Designing a minibinder against a DUF1488 family protein

Our target is a DUF1488 family protein from Burkholderiales. Its site combines the loop carrying a tryptophan, neighbouring strands, a helix and the N-terminal segment. The structures and binding changes we follow are all computed predictions, not observations.

The target sequence, possibly one domain of the protein: MAQDTPPERSQDVLHDVRIGDFAGRDGVYFNAGLAWSHRKFVVTRDALEKLDDAVLPSPEYIHLAFDKHVKKISEKVVNILSVGAHVGNPIVLQASDFEH

The starting binder, 94 residues long: SASAPPTPAEKRVGEREIRRLLRRIMSYPPGDKSADPFYRELYRTFKRYQFTLEEQKRLIVEVAKRKGLSEEEIQGVLDRIAAQLERVAQAEAQ

Modelled complex:
């Protein structure tokens, strides 16, 4: 019975995804659920444009970019939480958090 | 399949092991890789004794409070342990 179940959890970590205003610009708000850890995040429009290497002209494109890069965003969320030093509500993921 | 739940006695052995591991983990600064073996053992012990997520959280909060952590520090510890266990779970699934 060691066929393991965790992989789906890491990709299902992010939920309640919605677009909203952030500092006068659009961003994608979401919750990250890791077992008993429940934190609110926002990923900025600039961060999504960097991830997608594209200008994202409307909320629909912003949402598509989020979905396209959800694995990388999830990996970043886990890394941030694993340090346990981030204090914020929501926790902000900026373009600089996704350096290539 | 290990579908049978642990006996109360087995669960108490598991709880004692979990509290020991948590005290060791919380003695390390955040991000210290020296704690990695204790996270792996914590994951395996939670799984072996079939602790629910609620039971896991309760034990973590209990140990953190006994160490005198503030509410903000407890939130950080909860985040850290959850993320580290997710990493262990992914690694062991490979």
């Amino acid at each position: 019975m060691a066929q393991d179940t965790p992989p789906e959890r890491s990709q299902d970590v992010l939920h309640d995804v919605r677009i909203g205003d952030f500092a006068g610009r659009d961003g994608v708000y979401f919750n990250a659920g890791l077992a008993w850890s429940h934190r609110k995040f926002v990923v900025t429009r600039d961060a999504l444009e960097k991830l997608d290497d594209a200008v994202l002209p409307s909320p629909e494109y912003i949402h598509l970019a989020f979905d396209k890069h959800v694995k990388k965003i999830s990996e970043k969320v886990v890394n941030i939480l694993s340090v346990g030093a981030h204090v914020g509500n929501p926790i902000v993921l900026q373009a600089s958090d996704f350096e290539h | 399949s290990a579908s049978a739940p642990p006996t109360p006695a087995e669960k108490r052995v598991g709880e004692r092991e979990i509290r020991r591991l948590l005290r060791r983990i919380m003695s390390y600064p955040p991000g210290d890789k020296s704690a990695d073996p204790f996270y792996r053992e914590l994951y395996r012990t939670f799984k072996r004794y079939q602790f629910t997520l609620e039971e896991q959280k309760r034990l973590i909060v209990e140990v953190a409070k006994r160490k005198g952590l503030s509410e903000e520090e407890i939130q950080g510890v909860l985040d850290r342990i959850a993320a580290q266990l997710e990493r262990v779970a992914q690694a062991e699934a490979q």

At the outset, the binder's third and fourth helices surround target Trp36, and the fourth also meets target Arg39, Leu81 and Ser82. Every substitution is made in the binder, on the best design so far, which we call the parent sequence.

Trial 1. We begin with Leu53 to Phe and Leu78 to Tyr. Both leucines, in the third and fourth helices respectively, rest against target Trp36. Predicted binding strength is far lower than for the parent sequence. No reliable pose emerges; perhaps the added rings crowd the tryptophan, though we cannot blame either alone.

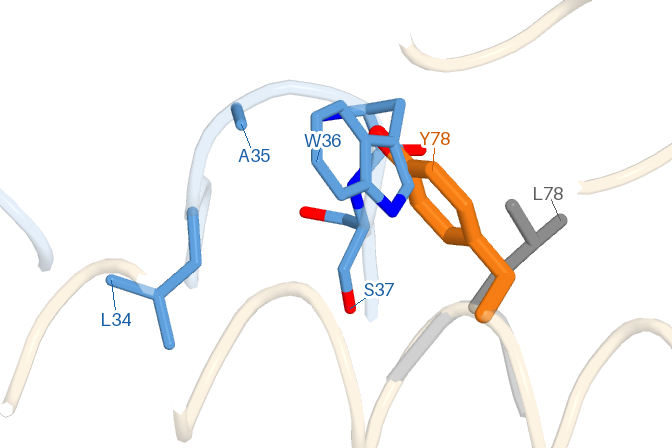
Leu78 to Tyr, overlaid on the earlier pose near target Trp36, with the old side chain gray, the new one orange and target residues blue. Here and below, any dashes link polar atoms that lie close in one sampled model; the text follows the consensus of the predictions, so the two can differ.

Trial 2. Next come Ala82 to Val and Arg87 to Val, both in the fourth helix. The alanine touches target Leu34 and Trp36; the arginine hydrogen-bonds to target Asn79 and Ser82. The binder's modelled hold loosens sharply, and its placement becomes uncertain. Valine is bulkier than alanine and a poor helix former, and either property could matter.

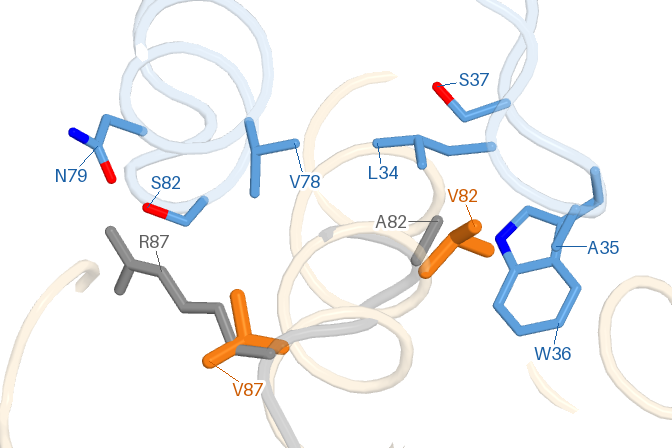
Ala82 to Val and Arg87 to Val, overlaid on the earlier pose near target Leu34, Trp36, Asn79 and Ser82.

Trial 3. Now Arg87 to Leu replaces that same hydrogen-bonding arginine on its own. The binder is predicted to bind more avidly, and we keep the substitution. Leucine settles against target Val78, suggesting that a helix-friendly, nonpolar side chain is worth more here than the polar bonds.

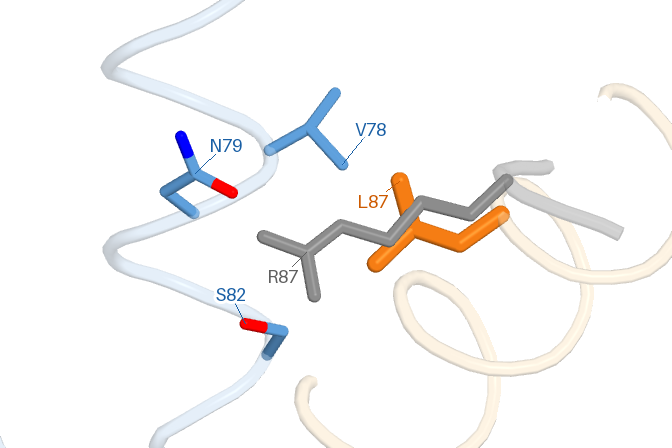
Arg87 to Leu beside target Val78, Asn79 and Ser82.

Trial 4. Lys47 to Arg changes a second-helix residue with no lasting target contact. Computed binding strength is about level with the parent sequence. Arginine finds no steady partner either, so lysine stays.

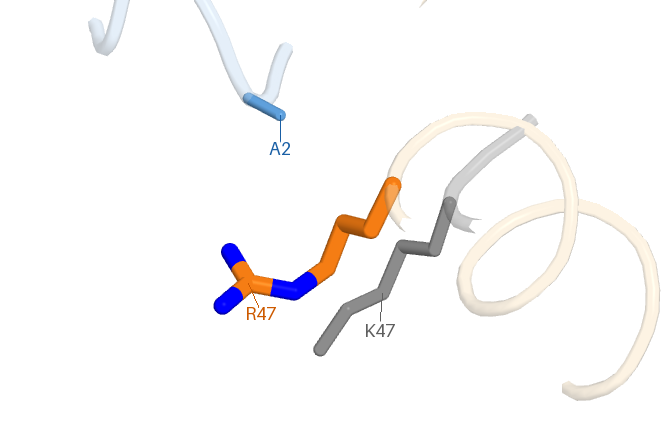
Lys47 to Arg, with target Ala2.

Trial 5. We pair Leu53 to Asn with Gln84 to Lys. The leucine lies against target Ala35 and Trp36, and the glutamine against target Ser82. The predicted hold is essentially unchanged, and neither is kept. Lysine still meets the serine, while asparagine only grazes its neighbours, so the leucine's packing seems dispensable.

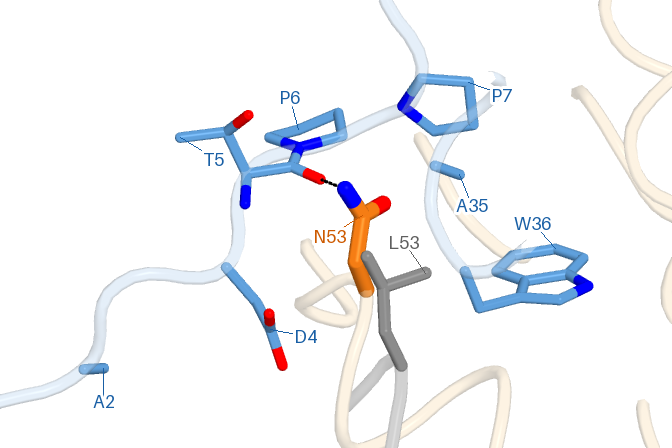
Leu53 to Asn near target Ala35 and Trp36.

Trial 6. Glu72 to Tyr alters a fourth-helix residue that just brushes target Val87. The binder is expected to bind much as before, so glutamate remains. The ring reaches target His86, but binder Ala83 loses touch with target Val78, and the two effects may cancel.

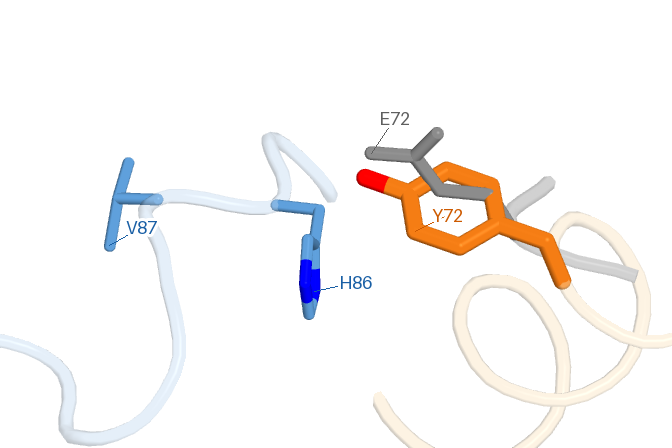
Glu72 to Tyr beside target His86 and Val87.

Trial 7. Gly31 to Gln adds a side chain in a binder loop that skims target Val83. Predicted binding strength rises, and glutamine joins the parent sequence. It hydrogen-bonds to target Ser82 and lies against Val83, which probably outweighs binder Gln84 slipping away from that serine.

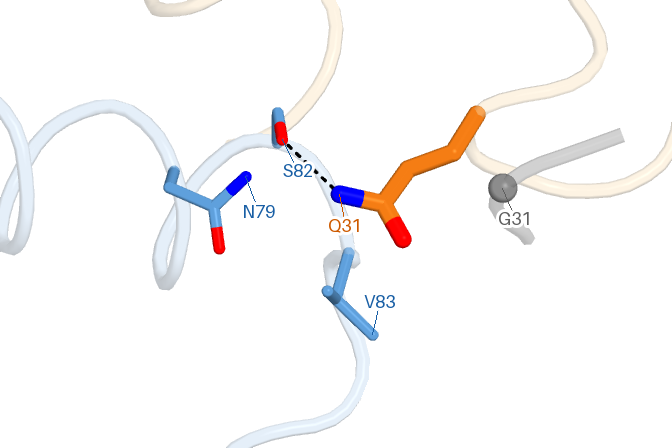
Gly31 to Gln beside target Asn79, Ser82 and Val83.

Trial 8. We revisit Lys47 to Arg, with the lysine still making no regular contact. The modelled hold stays about the same. Arginine also remains unengaged and is set aside.

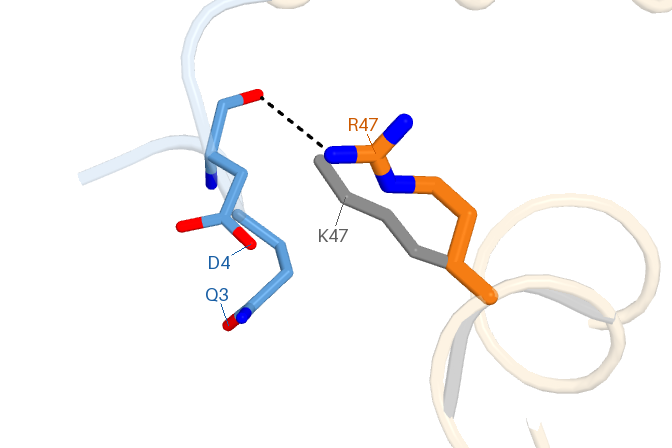
Lys47 to Arg near target Gln3 and Asp4, with the earlier binder overlaid on the new pose.

Trial 9. Consider Asp79 to Ser with Leu85 to Phe. The aspartate forms a salt bridge with target Arg39 and a hydrogen bond with Ser37; the leucine touches target Trp36. The binder is predicted to bind far less avidly, with no dependable pose. Losing the charge pair, crowding the tryptophan, or both could be responsible.

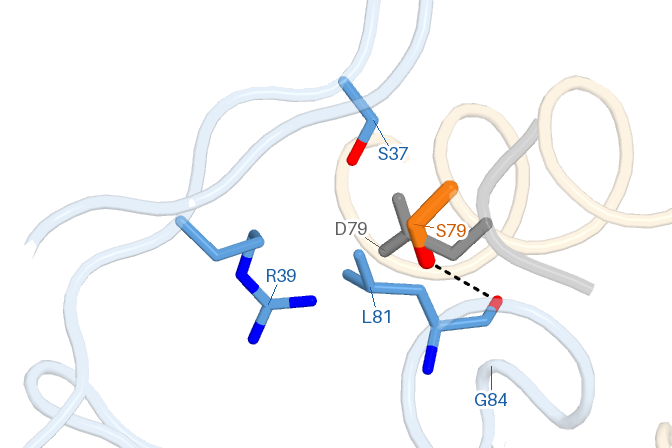
Asp79 to Ser near target Ser37, Arg39 and Leu81.

Trial 10. Arg80 to Ile changes a fourth-helix residue that touches target Ser82 and shares a backbone hydrogen bond with target Leu81. Computed binding strength falls below that of the parent sequence. Isoleucine meets target Val83 and Gly84 instead, and the backbone bond disappears. Branching so near the main chain may disturb that close approach.

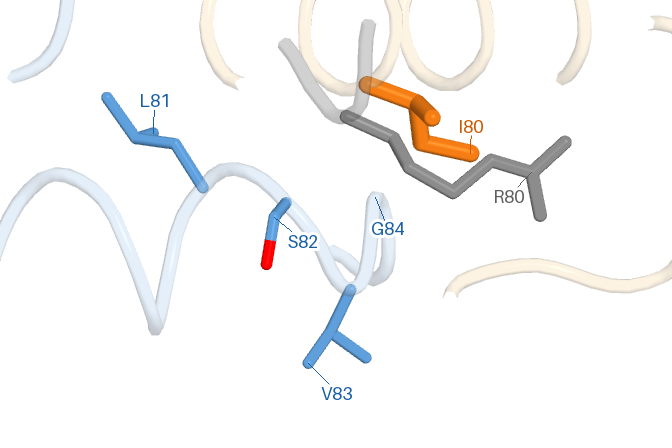
Arg80 to Ile beside target Leu81, Ser82, Val83 and Gly84.

Trial 11. Here we combine Leu53 to Ala, next to target Ala35 and Trp36, with Glu86 to Tyr, next to target Leu34. The predicted hold tightens, and both go forward. The pose shifts, with alanine now touching target Asp4. Tyrosine nestles among target Pro7, Val13, Leu34 and Val78 and hydrogen-bonds to the backbone of Arg9 and Ser10. A ring with a polar tip plausibly suits this nonpolar patch and its exposed backbone, though neither substitution is tested alone.

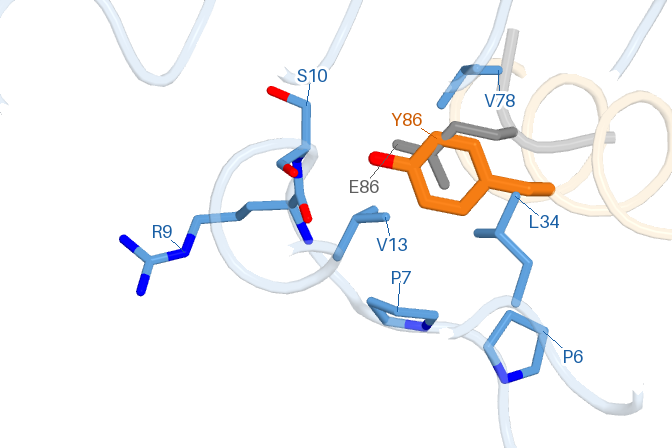
Glu86 to Tyr among target Pro7, Arg9, Ser10, Val13, Leu34 and Val78.

Trial 12. Ala53 to Lys comes with Leu78 to Tyr. The alanine touches target Asp4; the leucine leans on target Trp36 and forms a backbone hydrogen bond with it. The binder is expected to bind much less avidly. Lysine gains contacts and tyrosine preserves the old ones, while binder Gln31 loses its bond to target Ser82. These contacts do not readily explain so large a drop.

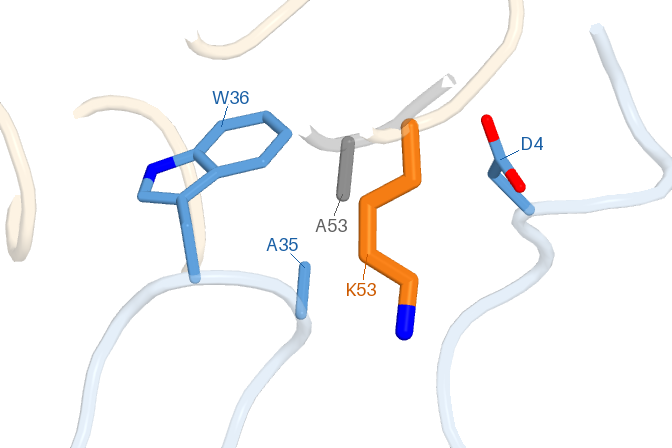
Ala53 to Lys beside target Asp4, Ala35 and Trp36.

Trial 13. Take Gln31 to Leu with Ala83 to Met. The glutamine now hydrogen-bonds to target Asn79 and Ser82, and the alanine sits against target Leu81 and Ser82. Modelled binding strength is lower than for the parent sequence. Leucine cannot make those bonds. Methionine reaches target Val13, Gly33 and Val78, but binder Ala82 leaves target Leu34, so extra bulk may be wedging the helix away.

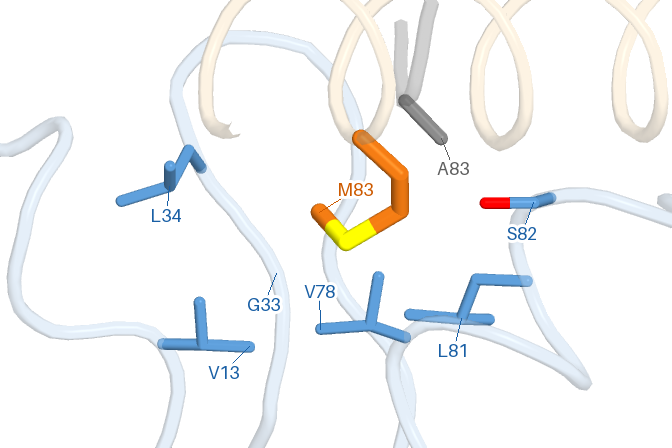
Ala83 to Met among target Val13, Gly33, Leu34, Val78, Leu81 and Ser82.

Trial 14. We return to Lys47 to Arg, where lysine still lacks a consistent target partner. The computed hold hardly moves, and lysine stays. Neither side chain appears to contribute to the interface.

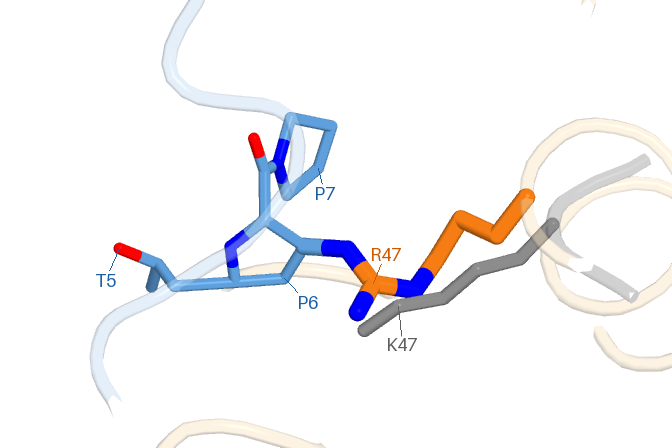
Lys47 to Arg, with target Thr5, Pro6 and Pro7.

Trial 15. Now we try Arg80 to Ala and Gln84 to Met. The arginine has its backbone bond to target Leu81, and the glutamine only grazes target Ser82. The binder is predicted to bind more avidly, and both are adopted. Alanine preserves the bond, methionine rests on the serine, and binder Ala83 regains target Val78. Both newcomers favor helices and may seat this stretch better, but their contributions cannot be separated.

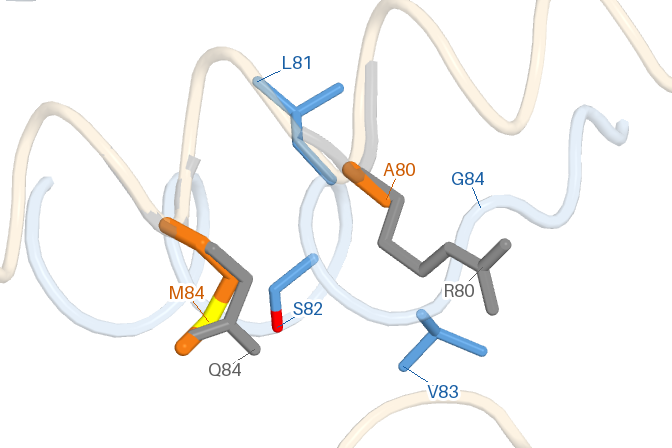
Arg80 to Ala and Gln84 to Met beside target Leu81, Ser82 and Val83.

Trial 16. Thr52 to Ile accompanies Gln90 to Tyr. The threonine, in a loop, has no stable target contact; the glutamine hydrogen-bonds to the backbone of target Glu8. Predicted binding strength drops steeply, leaving no trustworthy pose. That bond may be lost, or isoleucine may unsettle the start of the third helix.

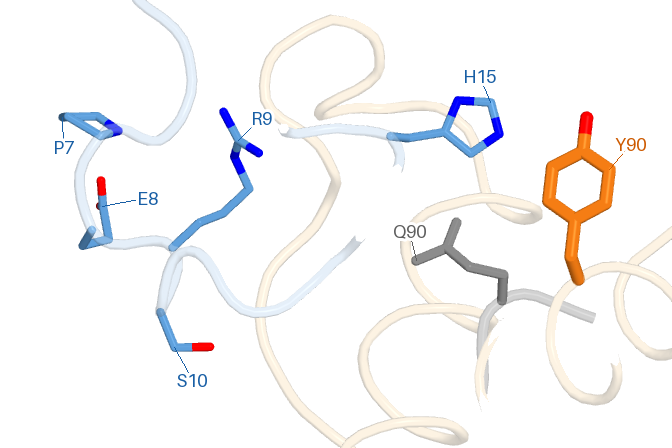
Gln90 to Tyr, overlaid on the earlier pose near target Pro7, Glu8 and Arg9.

Trial 17. We pair Tyr49 to Asn with Leu78 to His. The tyrosine, in the second helix, stays clear of the target, while the leucine adjoins target Trp36. The modelled hold loosens greatly. Histidine keeps the tryptophan contacts and adds target Ser37, but binder Ala82 loses target Leu34. A ring may fit poorly here, or removing tyrosine may weaken the binder's fold.

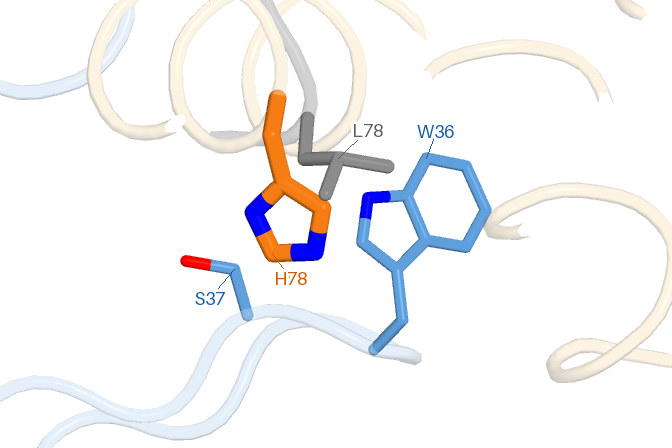
Leu78 to His beside target Trp36 and Ser37.

The best design comes from trial 15 and is predicted to bind far more strongly than the start, with a confidently modelled interface. It carries Gly31 to Gln, Leu53 to Ala, Arg80 to Ala, Gln84 to Met, Glu86 to Tyr and Arg87 to Leu.

Its sequence: SASAPPTPAEKRVGEREIRRLLRRIMSYPPQDKSADPFYRELYRTFKRYQFTAEEQKRLIVEVAKRKGLSEEEIQGVLDAIAAMLYLVAQAEAQ

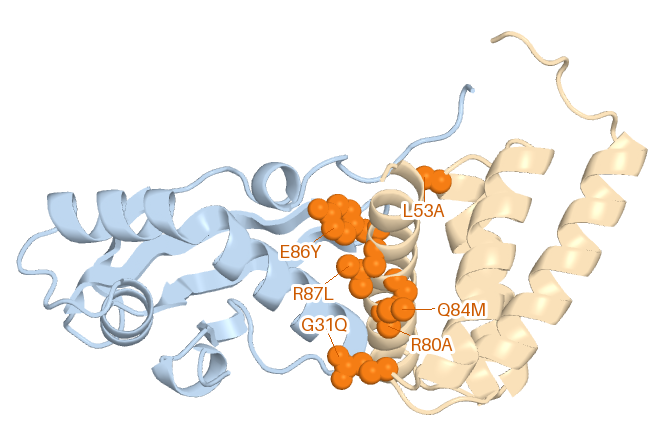
The final complex, with the target pale blue, the binder pale orange and substituted side chains as orange spheres.

So what does this target want? The predictions favor enclosing its Trp36 with binder Gln56, Lys57, Ile60, Leu78, Ile81, Ala82 and Leu85, and retaining binder Asp79 opposite its Arg39. They favor a nonpolar leucine at binder position 87 against target Val78, and a hydrogen-bonding glutamine at 31 for target Asn79 and Ser82. Evidence from paired substitutions also supports tyrosine at binder position 86, methionine at 84, glutamine at 90, and small alanines at 80, 82 and 83.

They argue against isoleucine at binder position 80 and against rings at 78, although those rings always arrive with a second substitution. Added bulk at 82, 83 or 85 deserves similar caution: in these models, touching more of the target does not by itself improve a design.